# Fitting an antibody to a DUF2188 protein

The target is a DUF2188 domain-containing protein from the bacterial family Xanthomonadaceae.

Its sequence, which may represent one domain of the protein: MPPISFTLRHNASTFDWVLVEDTGARASVHYLTRTAACADIACDAQVLSRGATVRIHGADGGYESEQRFAA

The starting antibody Fv: VH: EVQLLESGGGLVQPGGSLRLSCAASGFTFSSYGMSWVRQAPGKGLEWVSAIYHSGRTTYYADSVKGRFTISRDNSKNTLYLQMNSLRAEDTAVYYCAKMGGGLKYWGQGTLVTVSS VL: DIQMTQSPSSLSASVGDRVTITCRASQSVDKYLNWYQQKPGKAPKLLIYAASNLDSGVPSRFSGSGSGTDFTLTISSLQPEDFATYYCQQIYDYKPLTFGQGTKVEIK

Here is the predicted structure of the unmutated complex.
């Protein structure tokens, strides 16, 4: 099965970080920090089974980096 | 609209255990992290613990690590704090709070008294 | 752990005075710094998030500034309802989330 694709971006209206599964299969989740989001992803059962790729944005909205999580 | 209601406080002896609950409504509970903050009588605020949506990502203040366990039941919209090996310095009002860009929504608190 | 130190611990001022409260972090917290007001018997109220942004409904006489390690909460013209204790809190990367010790503002 392919890795799960996520986007992690700053939400100016809630002033936090929102993790979105790119196909829309999972509800969006809010985190105070990008580090907390990545920690939560690292122990997700589907991520442990399939792996994941997270496209990480900065506070200004620009794409910054990609982090991969192996199955 | 957001409402948080703590319960489960009371008087307990040192070394005892107590479980706090926080009933949440008015928001999509499973989409947000939750936090416990305490305040000893006449003292300042102390952050205690936080938990994210899945229940697997948790954080604790050093003063409670190993003794307290934060958990949540998303099907019941309820946050928990299991407090073991309680000490006199754990005496405080315990607040639950919804996490966002800050702690904007707080419950009214529940008092825990640890005394012989 | 990131230590948050507020100054002063308490102050007395008259209605109309400009009041300044400072908060210093032991290491950089970037702009991840919040300010709260707490009145006796009540839960804290968020005033300012991300160092300088007023929460909705907060009077414009409140302002925040700073980044990194040094932060300031200013009340431009103190009002009777501003008698309270004020706390800063860092929310940088969970090491852990810490509050300052508080600043009690008393009105003369």
């Amino acid at each position: 099965m392919p890795p799960i694709s996520f986007t992690l971006r700053h939400n100016a209206s809630t002033f936090d970080w929102v993790l979105v599964e790119d196909t829309g299969a999972r509800a969006s989740v809010h985190y105070l920090t990008r580090t907390a989001a990545c920690a939560d992803i690292a122990c997700d059962a589907q991520v442990l089974s399939r792996g994941a790729t997270v496209r990480i944005h900065g506070a200004d909205g620009g794409y910054e980096s990609e982090q991969r999580f192996a199955a | 609209e957001v409402q948080l209601l703590e319960s489960g406080g009371g008087l307990v002896q040192p070394g005892g255990s107590l479980r706090l609950s926080c009933a949440a409504s008015g928001f999509t509970f499973s989409s947000y992290g939750m936090s416990w903050v305490r305040q000893a009588p006449g003292k300042g605020l102390e952050w205690v613990s936080a938990i994210y949506h899945s229940g697997r990502t948790t954080y604790y203040a050093d003063s409670v690590k190993g003794r307290f366990t934060i958990s949540r039941d998303n099907s019941k919209n309820t946050l928990y704090l299991q407090m073991n090996s309680l000490r006199a310095e754990d005496t405080a009002v315990y607040y639950c709070a919804k996490m966002g860009g800050g702690l904007k929504y707080w419950g009214q608190g529940t008092l825990v008294t640890v005394s012989s | 752990d990131i230590q948050m130190t507020q100054s002063p611990s308490s102050l007395s001022a008259s209605v109309g005075d400009r009041v300044t409260i400072t908060c210093r972090a032991s290491q950089s917290v970037d702009k991840y710094l919040n300010w709260y007001q707490q009145k006796p018997g009540k839960a804290p109220k968020l005033l300012i998030y991300a160092a300088s942004n007023l929460d909705s409904g907060v009077p414009s006489r409140f302002s925040g500034s700073g980044s990194g390690t040094d932060f300031t909460l200013t009340i431009s013209s103190l009002q009777p309802e501003d008698f309270a204790t004020y706390y800063c809190q860092q929310i940088y990367d969970y090491k852990p989330l810490t509050f300052g010790q508080g600043t009690k503002v008393e009105i003369k």

The site on the target spans a strand and its flanking loops from Arg26 to Thr33, a helix face bearing Ala36, Asp40 and Cys43, and a patch around Phe15. All structures and binding outcomes here are computational predictions, not assay measurements.

Antibody residues are marked VH or VL, and numbering is sequential along each chain. Each design is made from the best one so far, the baseline, and compared with it.

## The VH side of the interface

What does VH T57I do in CDR-H2? Predicted affinity decreases. The threonine rests against target Asp40 and hydrogen-bonds to it. Isoleucine is similarly branched but has no hydroxyl to offer a carboxylate, a plausible cost, although its own placement is uncertain.

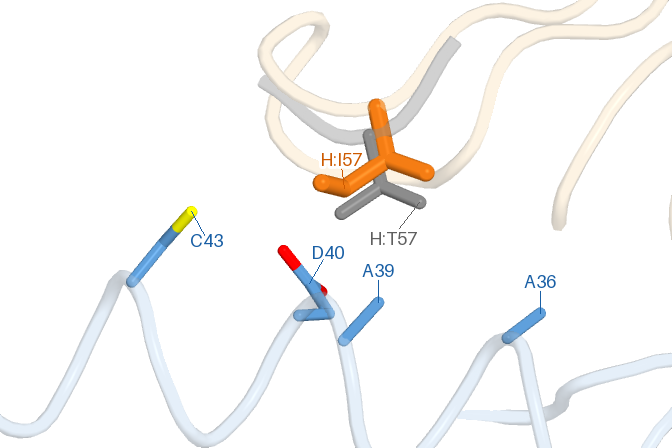
VH T57I near target Ala36, Asp40 and Cys43, with the old side chain gray, the new one orange and target residues blue. Each close-up shows one of several predicted models, with close polar atoms joined by dashes; some don't hold up in repeat predictions, and the text doesn't count them.

How does VH Y32Q in CDR-H1 fare alongside VH Y59G in CDR-H2? The pair is strongly disfavored by the calculation. VH Tyr32 lies against target His30, while VH Tyr59 only grazes target Ala39. The new complex cannot be modelled reliably; lost aromatic surface may matter, but neither substitution can be singled out.

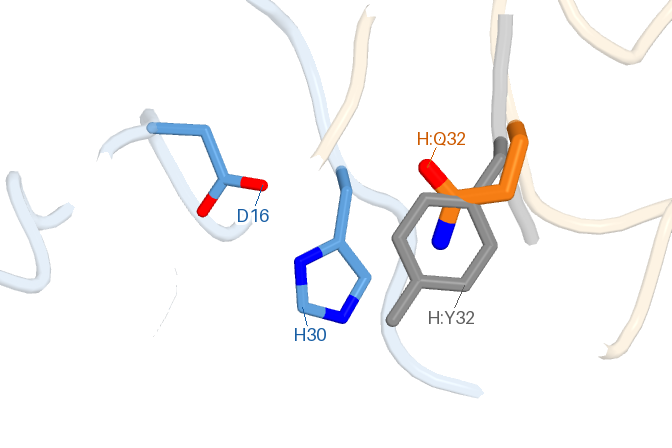
VH Y32Q with target Asp16 and His30.

## CDR-L3 and the loop before the helix

What happens with VL D93P and Y94S together? The design is predicted to bind much more weakly. VL Asp93 has no persistent partner on the target, and VL Tyr94 just brushes target Thr33. These sparse contacts do not explain the drop, and the new binding geometry is unresolved. Proline might restrict the loop's shape.

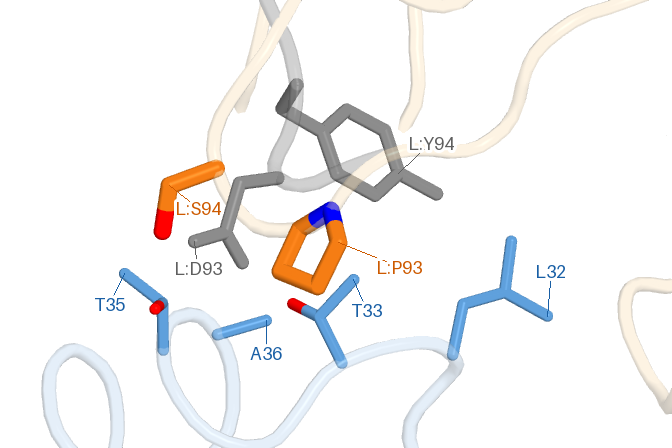
VL D93P and Y94S, overlaid on the baseline pose, near target Leu32, Thr33 and Ala36.

Does the conservative substitution VL I91V matter? In this baseline it is expected to hurt. Isoleucine makes a hydrophobic contact with target Leu32, and valine is one carbon smaller. Without a dependable model of the new complex, it is unclear whether that shorter reach is responsible.

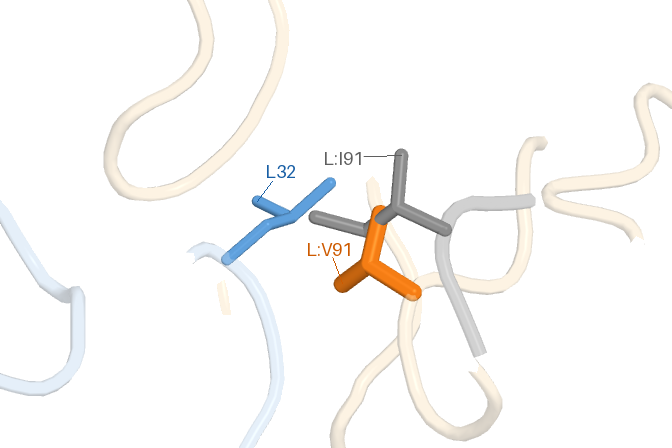
VL I91V beside target Leu32.

## The VH loops along the strand and helix

What about VH S31N in CDR-H1? Predicted affinity decreases sharply. The serine hydrogen-bonds to the backbone of target Ser28, while its own backbone pairs with that of target His30. Asparagine is also polar, but may be too long for this close approach. Where it would sit remains uncertain.

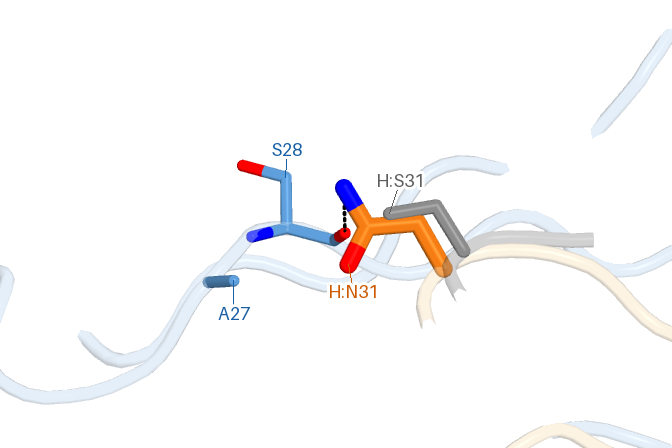
VH S31N next to target Ala27 and Ser28.

How does CDR-H2 respond to VH Y52G with H53F? The combination is expected to reduce affinity greatly. VH Tyr52 nestles against target Tyr31 and Ala36, and VH His53 contacts target Val29 while hydrogen-bonding to Asp40. Glycine removes a ring, and phenylalanine lacks histidine's polar nitrogens. Either loss could contribute, and no trustworthy arrangement emerges to separate them.

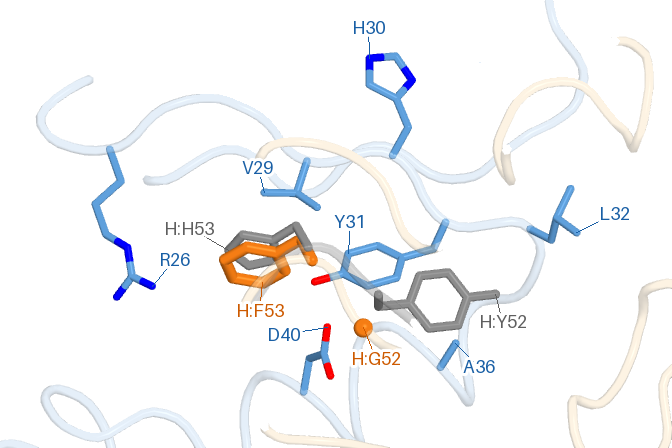
VH Y52G and H53F among target Val29, Tyr31, Ala36 and Asp40.

What follows from pairing VH S31Y with VH R56K? This design is predicted to bind more weakly. VH Tyr31 keeps the backbone pairing with target His30 and leans on Ala27, but loses the bond to Ser28. VH Lys56 still touches target Cys43, yet lacks arginine's hydrogen bond to that backbone and its salt bridge to Asp44. The lost polar interactions may together outweigh the new packing.

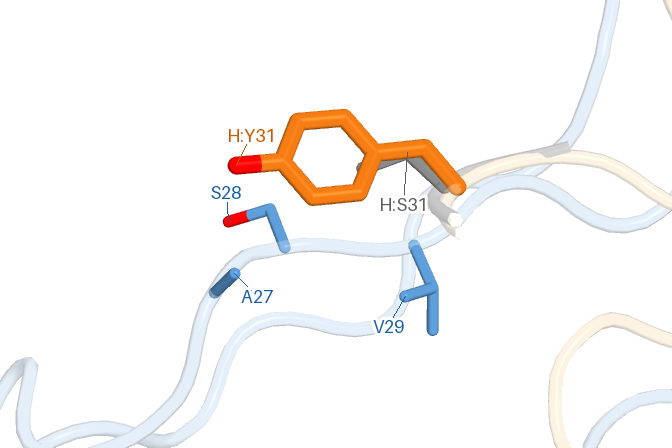
VH S31Y alongside target Ala27, Ser28 and Val29.

And VH Y32T combined with VH H53R? The calculation heavily disfavors it. Threonine removes the ring that meets target His30, while arginine replaces a compact histidine beside target Val29 and Asp40. Opposite charges can attract, but the model is too uncertain to show such a pairing, and either substitution could be responsible.

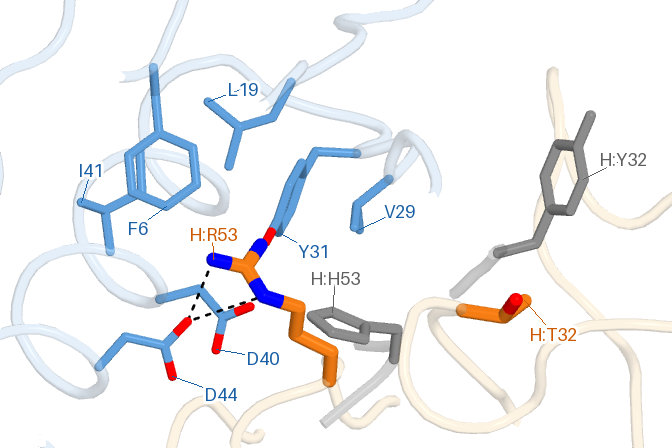
VH Y32T and H53R, with target Val29, Tyr31, Asp40 and Asp44.

What is the effect of VH T57P? It is expected to reduce affinity. Its contacts cannot be assigned with confidence, but proline, like isoleucine, lacks a hydroxyl for target Asp40. The shared outcome suggests that threonine's hydrogen bond is useful.

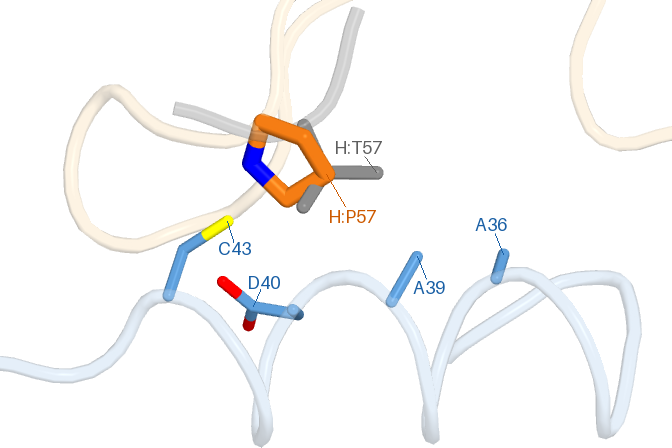
VH T57P facing target Ala36, Ala39, Asp40 and Cys43.

## The VL loops around target Phe15 and Thr33

How does VL A50R in CDR-L2 compare with the baseline? Predicted affinity decreases. The small alanine fits against target Phe15, whereas arginine only skims target His10 and Ala59. VH Gly101 gains a backbone-to-backbone hydrogen bond with Phe15, apparently too little to make up for the lost fit.

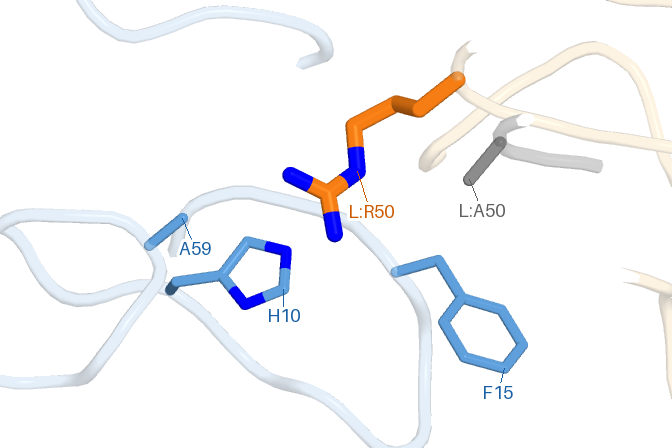
VL A50R with target His10, Phe15 and Ala59.

What do VL K31L in CDR-L1 and VL Y94D in CDR-L3 do together? They are expected to enhance affinity greatly, and this design becomes the baseline. Where tyrosine merely brushed target Thr33, VL Asp94 sits against it and forms a hydrogen bond, a natural role for a short carboxylate near threonine. VL Leu31 lightly touches target Phe15, where lysine had no lasting contact.

Across the interface, VH His53 trades its side-chain bond to target Asp40 for one from its backbone, and VH Ser54 adds a backbone bond to the same residue. The Thr33 contact is an appealing explanation, but neither substitution is tested alone.

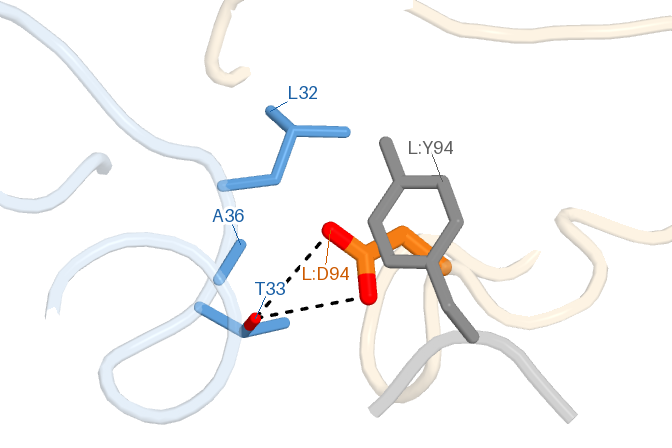
VL Y94D beside target Leu32, Thr33 and Ala36.

## Around target Asp40 and Leu32

What does VH H53R do by itself on this baseline? It is expected to hurt, so histidine stays. Arginine preserves the contact with target Val29 and the backbone-mediated bond to Asp40, and adds salt bridges to Asp40 and Asp44. Meanwhile VH Thr57 shifts its packing from target Asp40 to Ala39, and VL Leu31 settles against target Phe15.

These contacts do not account for the decline. The cost of ordering a long charged side chain and stripping away its water may exceed what the salt bridges return.

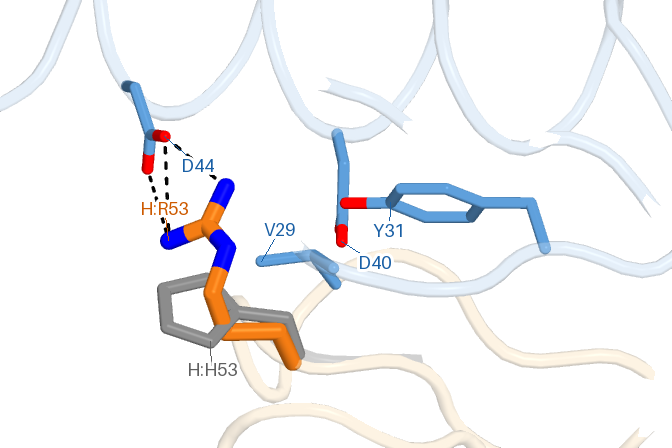
VH H53R near target Val29, Asp40 and Asp44.

How does VL I91V behave now that VL Leu31 and Asp94 are present? Predicted affinity increases, and valine joins the baseline. Isoleucine's packing against target Leu32 gives way to a glancing contact with Thr33, which hardly explains a gain. Since the same substitution was disfavored in the starting antibody, its effect appears to depend on its surroundings, perhaps on how CDR-L3 sits.

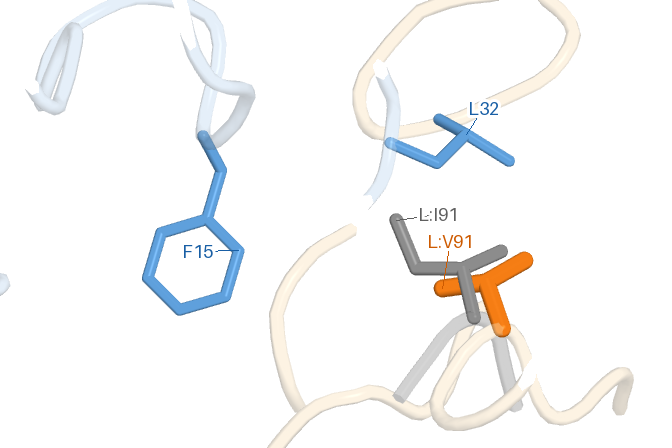
VL I91V with target Phe15 and Leu32.

What comes of VH Y32M together with VH Y52F? The design is predicted to bind far more weakly and is set aside. In the current baseline, VH Tyr32 both touches and hydrogen-bonds to target His30. VH Tyr52 lies against target Tyr31 and Ala36 and bonds to the backbone of Leu32. Both replacements keep hydrophobic bulk but lack the hydroxyl, which may matter at either position, though the new geometry is unreliable.

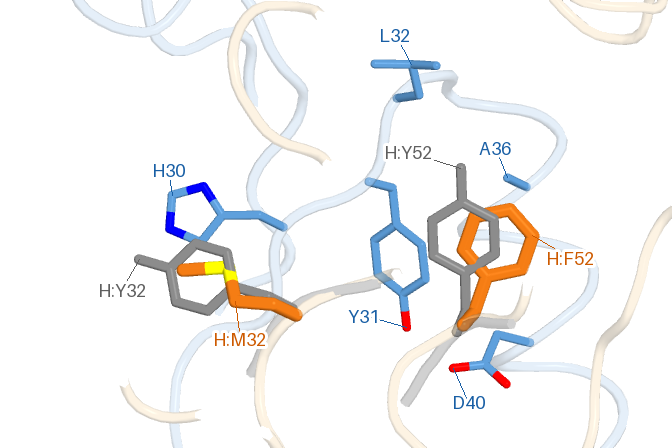
VH Y32M and Y52F around target His30, Tyr31, Leu32 and Ala36.

How does VH S54P affect CDR-H2? It is strongly disfavored by the calculation. Serine bonds to target Asp40 through both side chain and backbone; proline has neither a hydroxyl nor a backbone NH, and rests on target Asp44 instead. The backbones of VH Gly55, Arg56 and Thr57 pick up bonds to Asp40, but VH His53 leaves target Val29 and VH Gly101 loses its backbone bond with target Thr14. The disturbance seems to spread well beyond the substitution.

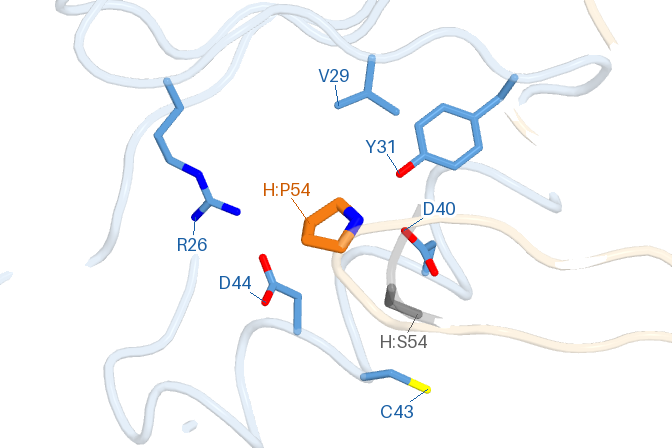
VH S54P near target Val29, Asp40, Cys43 and Asp44.

## The whole interface

The best design carries VL K31L, I91V and Y94D, with VH unchanged. It is predicted to bind much more tightly than the starting antibody, and its interface is modelled with confidence.

Its sequence: VH: EVQLLESGGGLVQPGGSLRLSCAASGFTFSSYGMSWVRQAPGKGLEWVSAIYHSGRTTYYADSVKGRFTISRDNSKNTLYLQMNSLRAEDTAVYYCAKMGGGLKYWGQGTLVTVSS VL: DIQMTQSPSSLSASVGDRVTITCRASQSVDLYLNWYQQKPGKAPKLLIYAASNLDSGVPSRFSGSGSGTDFTLTISSLQPEDFATYYCQQVYDDKPLTFGQGTKVEIK

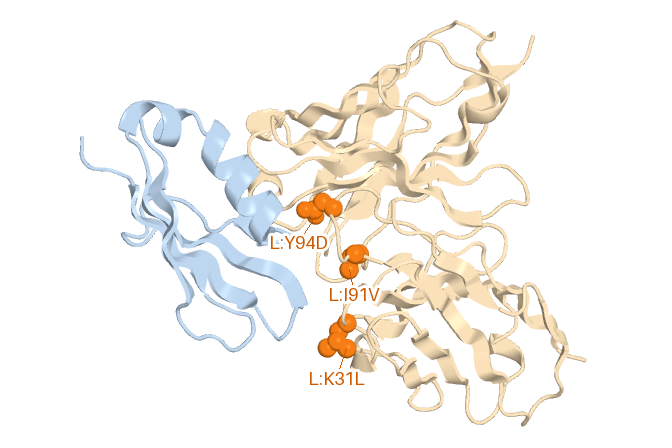
The final complex, with the target pale blue, the antibody pale orange and the side chains from VL K31L, I91V and Y94D as orange spheres.

At the target's helix, the predictions favor small hydrogen-bond donors around Asp40, namely VH Ser54 and Thr57, with VH Arg56 reaching target Cys43. Along the strand, they favor keeping compact VH Ser31 against the target backbone, VH His53 against target Val29, and tyrosines at VH 32 and 52, which combine packing with hydrogen bonding. The evidence for those tyrosines and for VH Arg56 comes only from paired substitutions.

The target's hydrophobic side chains take nonpolar or aromatic partners: Leu32 meets VH Met99 and VL Leu97, while Phe15 meets VL Tyr32, Tyr49 and the small Ala50. Nearby, VH Gly101 pairs with the backbone of target Thr14. A short acceptor for target Thr33, VL Asp94, is favored together with VL Leu31, and valine is preferred at VL 91 only in their company.

The calculations argue against proline at VH 54 or 57, isoleucine at VH 57, asparagine at VH 31, and arginine at VL 50 or VH 53, even though the last of these can form new salt bridges.